Designing a minibinder against YtcD

Target, the bacterial putative HTH-type transcriptional regulator YtcD: MRPSREMEGYPHAEVYECLTDILKCKWTLEILDAISRGICRPGQLGRALPGLTPKVLQERVRKLERYGILQRIAYPTIPPHVEYRFTPRGERLAELLQTIRQFAEQWDKQNADSGTDHL

Starting binder, 72 residues: DEDEEEEDEDEDEEGPGPFSRRQRRALRKALRKGRRAARRALRRGEISPAQYDAYLVRQFEIHAFQELAKLQ

This is the structural model for those sequences.
């Protein structure tokens, strides 16, 4: 009963740290939201998110790649183009965040719309 | 009880993202609660190591709903 190495867990620590970074670091949630809406090129992301610098964008997406949330796809065009897409793990994470967002919106809407004051 | 937390040191802050600053703080709290629940369940043998990540994420989601409902 001392198999505790897996409890301190390489993979488990990364999931917790991944979510911590996503919730803590500026721009990370905004980048994920934009990509979920189809805004997937670095230039498009910079335009959609005023104030996001190319350096910060690169730092955030590289970390998301390391966590296995995003994948970088380079198209062999002239000039070359790069896109970021969700991995299967990234899609599950995006769905989770969307579910949480919808709960918050629906909860607030139901409170405003309760109609308990119809007298 | 839980709200006298310090200001964020990473106050880069309040981008126009999908969650407000208050919501993001609530979600970080929910994440800590979810991790604690997952570690406890693992120690008690209620889940296997192979189930740990999925359990943690589910616990985070449950606590996120609870923490967000408190803000409203």
């Amino acid at each position: 009963m001392r198999p505790s190495r897996e409890m301190e867990g390489y993979p488990h620590a990364e999931v917790y740290e991944c979510l911590t970074d996503i919730l803590k670091c500026k721009w990370t949630l905004e980048i994920l939201d934009a990509i979920s809406r189809g805004i997937c090129r670095p230039g498009q992301l910079g335009r959609a998110l005023p104030g996001l610098t190319p350096k910060v964008l690169q730092e955030r997406v590289r970390k998301l790649e390391r966590y296995g949330i995003l994948q970088r796809i380079a198209y062999p065009t002239i000039p070359p183009h790069v896109e970021y897409r969700f991995t299967p793990r990234g899609e599950r994470l995006a769905e989770l965040l969307q579910t949480i967002r919808q709960f918050a919106e629906q909860w607030d809407k139901q409170n405003a719309d309760s109609g308990t004051d119809h007298l | 009880d839980e709200d006298e937390e310090e200001e964020d040191e990473d106050e880069d802050e309040e981008g126009p993202g999908p969650f407000s600053r208050r919501q993001r703080r609530a979600l970080r709290k929910a994440l800590r609660k979810g991790r604690r629940a997952a570690r406890r369940a693992l120690r008690r043998g209620e889940i296997s190591p192979a189930q740990y990540d999925a359990y943690l994420v589910r616990q985070f989601e449950i606590h996120a709903f609870q923490e967000l409902a408190k803000l409203q």

All structures and binding outcomes described here were computed rather than measured.

Variant 1. The replacement D53E lengthened an acidic side chain in the binder's second helix, where D53 lay against target H12 and V15. Predicted binding was about the same. E53 kept V15, left H12 and formed a salt bridge with target R89, so the new charge pair may only have offset the lost contact. The starting design remained the current lead.

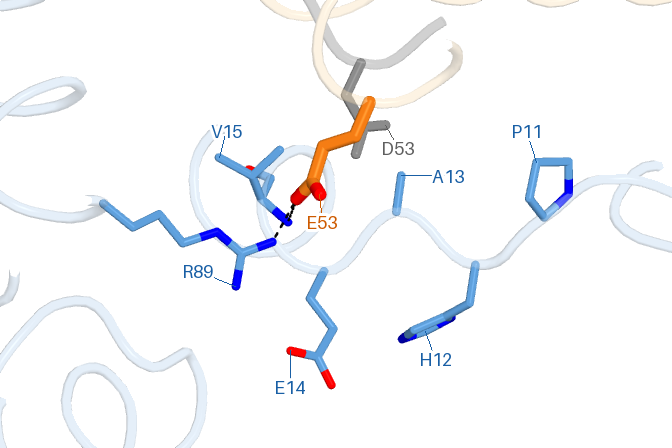
D53E near target H12, V15 and R89, with the old side chain in gray, the new one in orange and target residues in blue. Only one of the repeated predictions is pictured each time, with dashes for its possible hydrogen bonds; only those that persist from model to model count as bonds in the text.

Variant 2. Y52H/A64F/A69W changed the second helix at positions that touched target H12, I100 and W107, respectively. The modelled interaction got much weaker. H52 found no stable partner, while F64 and W69 met the same residues as the alanines had. Binder L68 gained target W107, but binder F60 lost target L23 and binder F65 lost target I100. The large rings may have wedged the helix away, although no single replacement could be blamed.

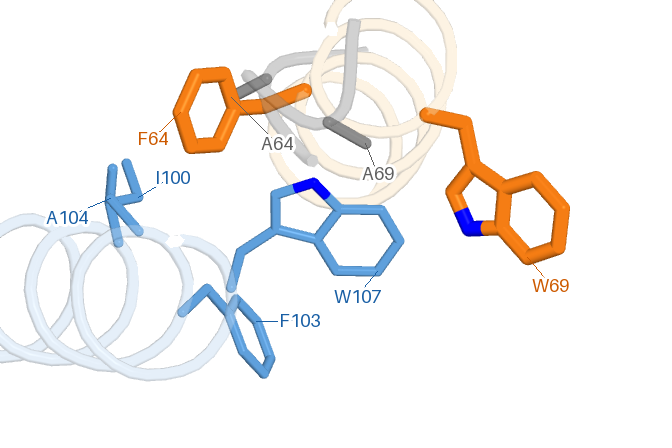
A64F and A69W beside target I100, F103, A104 and W107.

Variant 3. L27A shortened a leucine in the binder's first helix that rested on target L23 and I100. It was predicted to diminish binding sharply, and the binder could no longer be placed reliably on the target. Alanine favors helices, so the likelier cause was a gap left where leucine had covered a hydrophobic patch.

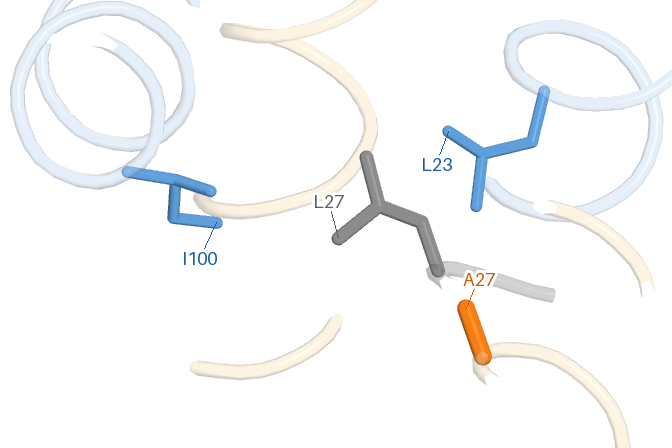
L27A, overlaid on the current lead's pose, with target L23 and I100.

Variant 4. R28K exchanged one long, positive side chain for another at a first-helix position touching target L23 and K24. Predicted binding hardly moved. K28 held the same partners, suggesting that the hydrocarbon stem mattered more than arginine's particular tip. Binder L42 and Y52 also reached target P11, without evident benefit.

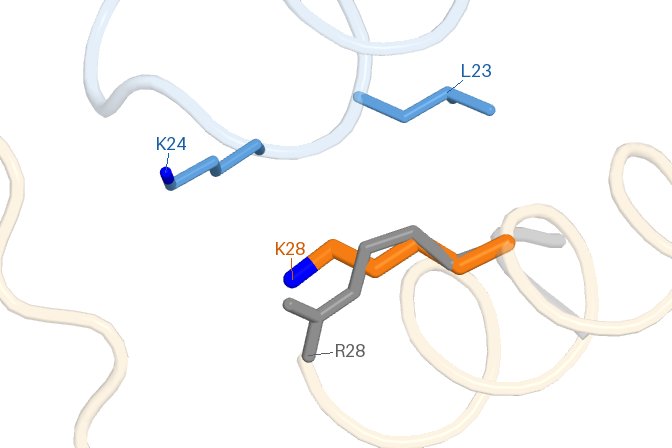
R28K next to target L23 and K24.

Variant 5. F60K put lysine in the second helix in place of a ring that nestled among target L19, L23, L96 and I100. The variant was predicted to bind far worse, and no trustworthy arrangement of the complex emerged. Burying a charge among nonpolar side chains is costly, which, together with removal of the ring, probably explained the result.

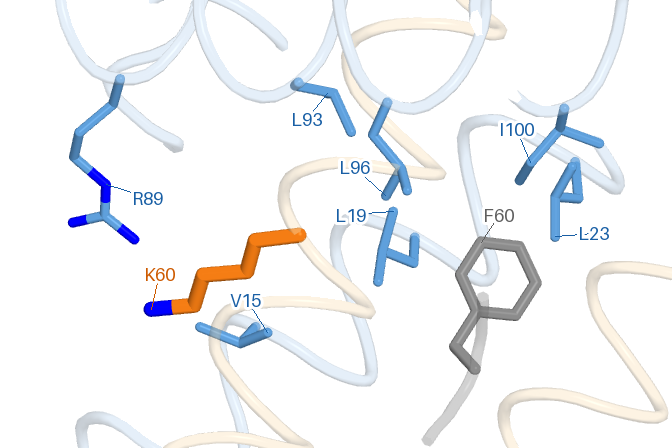
F60K, overlaid on the current lead's pose, with target L19, L23, L96 and I100.

Variant 6. F60L placed a smaller hydrophobic residue in the same cluster of target L19, L23, L96 and I100. Predicted binding was weaker. L60 retained only L19, and binder G17 lost its backbone hydrogen bond to target E30. Leucine did less harm than lysine, but this pocket apparently needed size as well as nonpolar character.

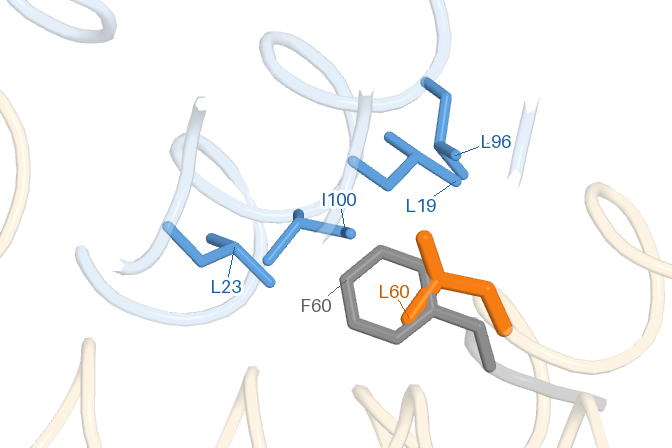
F60L amid target L19, L23, L96 and I100.

Variant 7. L68M introduced a longer, more flexible side chain late in the second helix, where leucine only grazed target I100 and A104. The modelled interaction stayed about as strong. M68 settled against target I100 and F103, while the bond from binder G17 to target E30 disappeared. These changes may have cancelled, or the position may simply have mattered little.

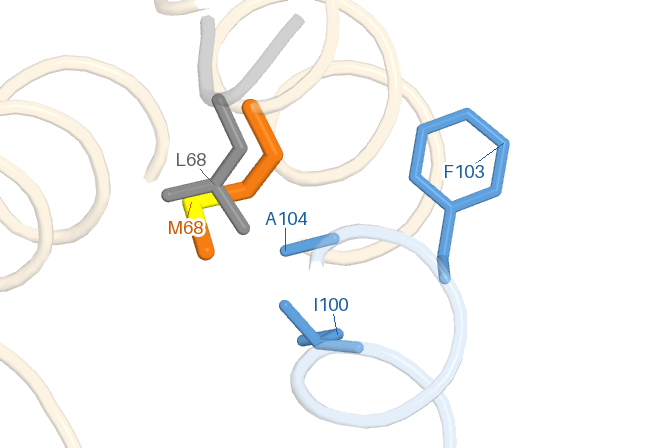
L68M beside target I100, F103 and A104.

Variant 8. P18E/R28Q/Y52A altered the binder's leading loop and both helices. P18 had touched target L29 and R101, R28 target L23 and K24, and Y52 target H12. The combination left predicted binding essentially unchanged. E18 merely brushed R101 despite their opposite charges, Q28 kept only L23, and A52 still reached H12. None of the original side chains seemed indispensable, though opposing effects could have been hidden.

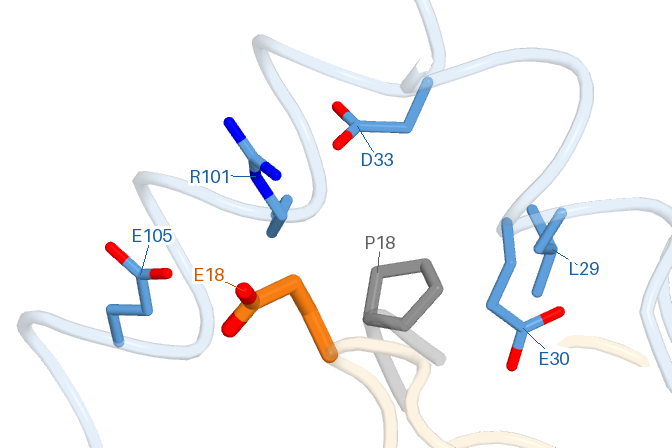
P18E near target L29, E30, D33 and R101.

Variant 9. L68V put a shorter, branched side chain where the binder's leucine skimmed target I100 and A104. This variant was predicted to bind about as well as the current lead. V68 made contact with A104. With leucine, methionine and valine performing alike, position 68 looked like a tolerant edge of the interface.

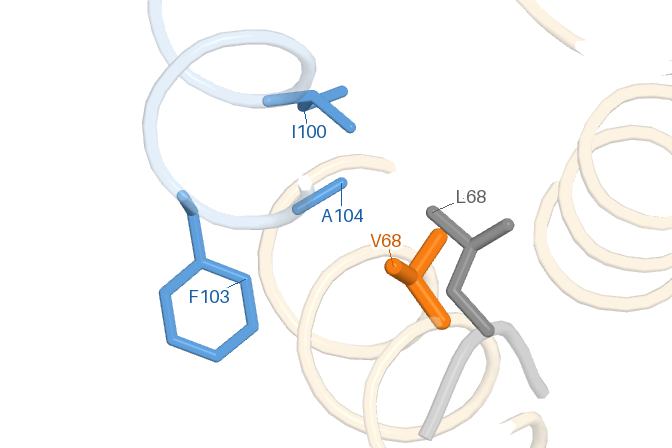
L68V beside target I100, F103 and A104.

Variant 10. R24Q removed the charge from a first-helix residue that formed a salt bridge with target E30. Predicted binding showed no real change. Q24 lacked the bridge and made only glancing contact with target L23. The charge pair probably contributed little, as is common where water competes for both partners.

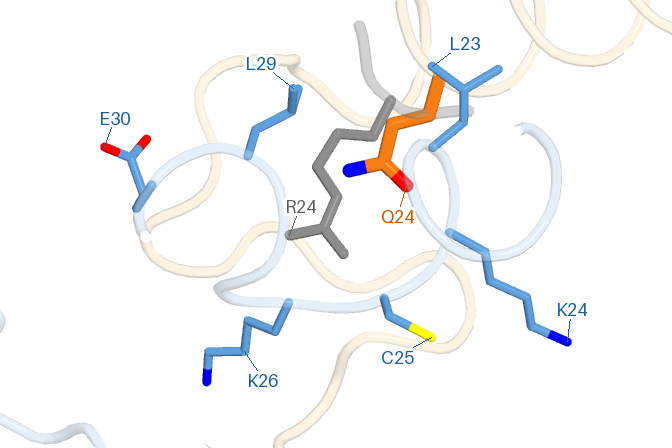
R24Q with target L23, K26, L29 and E30.

Variant 11. P18L/Q23S/R24K changed the loop and the start of the first helix. P18 had rested on target L29 and R101, Q23 had grazed target A104, and R24 had paired with target E30. The modelled interaction was of similar strength. L18 spread over target L29, E30, D33 and R101 and made a backbone hydrogen bond to E30, while S23 and K24 touched the target only lightly. Binder Y52 gained target P11 and binder Q72 hydrogen-bonded to target N111, but binder A64 left target I100. New peripheral contacts may have merely balanced the losses. The starting design was still the current lead.

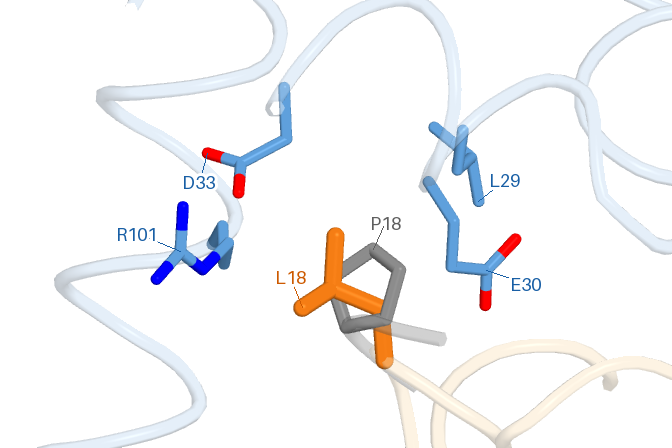
P18L with target L29, E30, D33 and R101.

Variant 12. Y52F removed the hydroxyl from the second-helix ring that lay against target H12. It was predicted to boost binding, and this variant became the current lead. F52 now rested on target P11. A wholly nonpolar ring may have suited that surface by sparing the cost of shielding a hydroxyl from water. The contact alone did not explain the gain, since tyrosine had also reached P11 in variants 4 and 11.

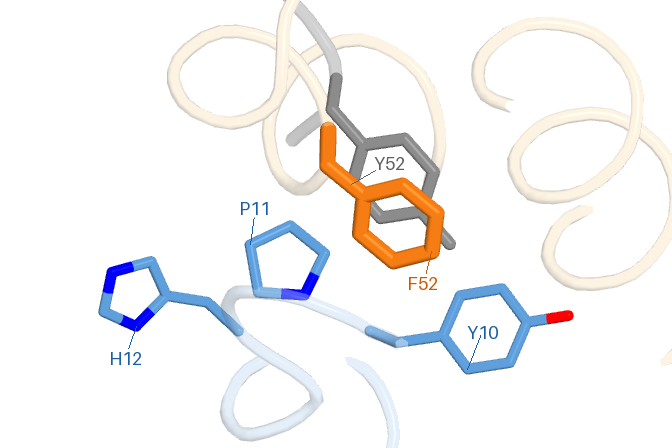
Y52F near target Y10, P11 and H12.

Variant 13. Q23Y put an aromatic ring early in the first helix, where glutamine only brushed target A104 and D108. Predicted binding was stronger, and the replacement joined Y52F in the current lead. Y23 lay against target L29, and the binder shifted. Its F19 gained target E30 and D33 but left I100, and its P18 left target L29. Binder Q72 met target W107, while binder A69 lost a backbone hydrogen bond to that residue. The ring plausibly covered nonpolar surface beyond the reach of glutamine or serine, though the repositioning may also have helped.

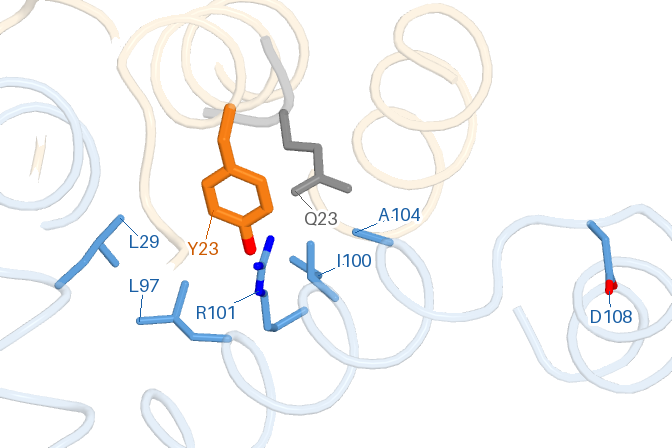
Q23Y with target L29, I100, R101, A104 and D108.

Variant 14. L31P placed proline within the first helix, at a position touching target Y16, L19 and T20. The modelled interaction became far weaker. P31 kept those partners and added target L23, but the binder moved. Its Y23 traded target L29 for A104, its F19 traded target E30 and D33 for I100, and its E6 reached target V56. Proline cannot donate a helical backbone hydrogen bond, so distortion of the helix was a likelier cause than any local shortage of contacts.

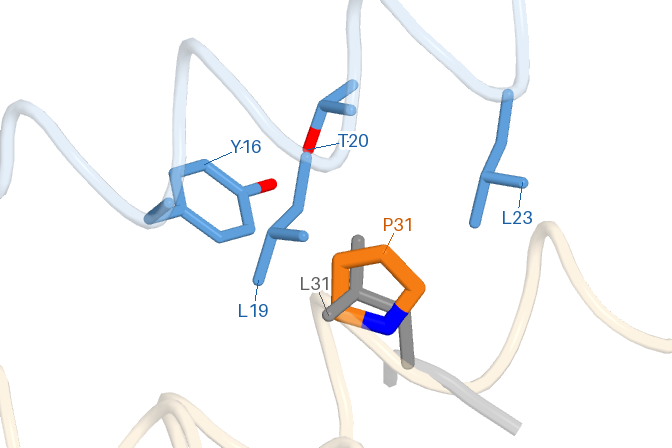
L31P beside target Y16, L19, T20 and L23.

Variant 15. E7Q/D53N/F60L neutralized two acidic binder residues and shrank a ring. E7, in the leading loop, had grazed target K24, D53 had touched target V15, and F60 had sat among target L19, L23, L96 and I100. The variant was predicted to bind worse. Q7 had no lasting partner, N53 kept V15, and L60 only skimmed L19, L96 and I100. As the binder shifted, its R24 gained target L23 and its V57 lost target V15. F60L was the chief suspect, having weakened predicted binding by itself in variant 6.

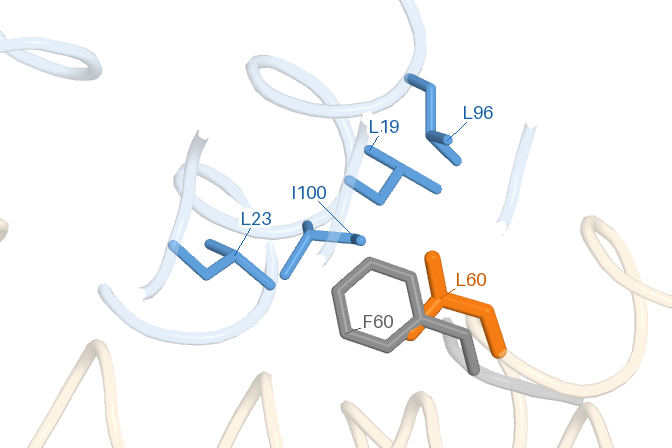
F60L with target L19, L23, L96 and I100.

Variant 16. L27M/R32Q/D53G affected both helices. L27 had contacted target L23 and I100, R32 had brushed target Y16, and D53 had lain against target V15. Together the replacements were predicted to diminish binding. M27 and Q32 kept their predecessors' contacts, while G53 hardly reached target H12 and V15. The binder moved, bringing its L31 to target L23 and its E61 to target I100. Glycine may have loosened the second helix, or methionine may have fitted less snugly than leucine, but their effects could not be separated.

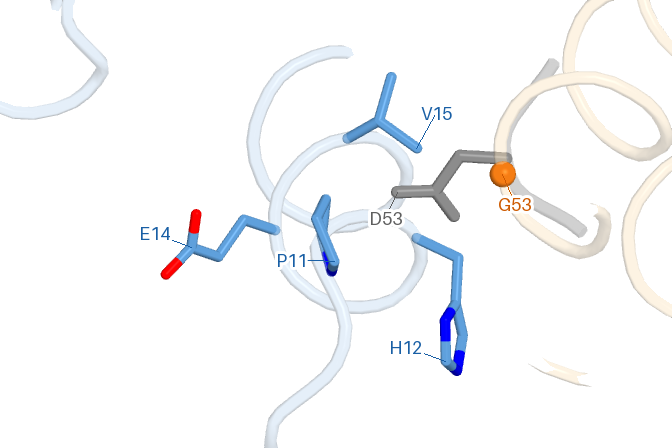
D53G near target P11, H12, E14 and V15.

Variant 17. F19Y/R28L/F65R changed the loop and each helix. F19 had touched target L29, E30, D33 and R101, R28 target L23 and K24, and F65 target T99, I100 and F103. The modelled interaction got stronger, and all three replacements were carried forward. Y19 left D33 but added a hydrogen bond to R101, L28 extended its contacts to target T20, and R65 kept only F103. Binder P16 lost target W27. The new bond and a more nonpolar face on the first helix were plausible contributors, but no replacement was tested alone.

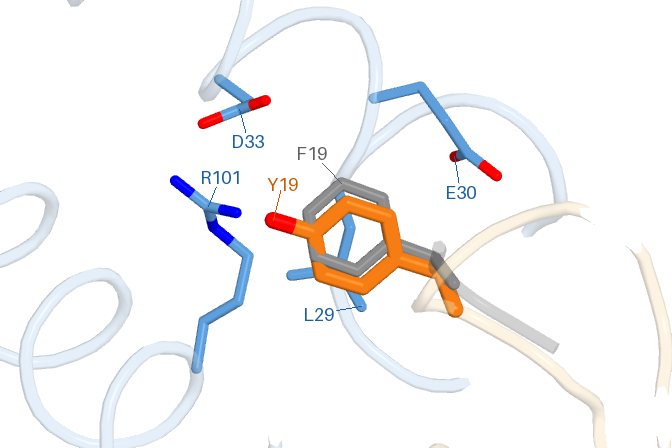
F19Y with target L29, E30, D33 and R101.

Variant 17 was the best design overall. It carried F19Y/Q23Y/R28L/Y52F/F65R, had a confidently modelled interface, and was predicted to bind far better than the starting design.

Final binder: DEDEEEEDEDEDEEGPGPYSRRYRRALLKALRKGRRAARRALRRGEISPAQFDAYLVRQFEIHARQELAKLQ

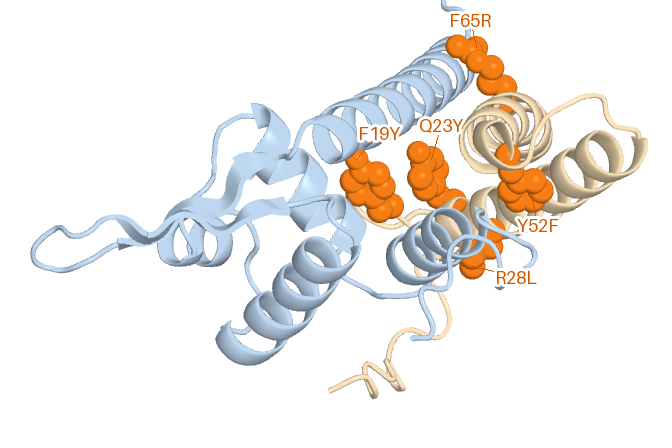
The final complex, with the target in pale blue, the binder in pale orange and side chains that differ from the start as orange spheres.

The predictions favored a binder whose two helices covered the hydrophobic surface formed by target L19, L23, L96 and I100. Binder F60 and L27 appeared to carry this core, with a large nonpolar ring preferred at 60 and a leucine-sized side chain at 27. Binder L31 continued the same face toward target Y16 and T20.

Around the core, the predictions favored tyrosine at binder position 23, against target L29, and phenylalanine at 52, beside target P11 and H12. Binder Y19, hydrogen-bonded to target R101, along with L28 and R65, had support only as a group. Binder positions 24 and 68 tolerated the replacements tried, and neither adding a salt bridge to target R89 nor removing one to E30 made a clear difference.

The predictions argued against a charge or a smaller side chain at binder position 60, alanine at 27 and proline at 31. With less certainty, since these came in combinations, they also disfavored glycine at 53 and bulky rings in place of A64 and A69.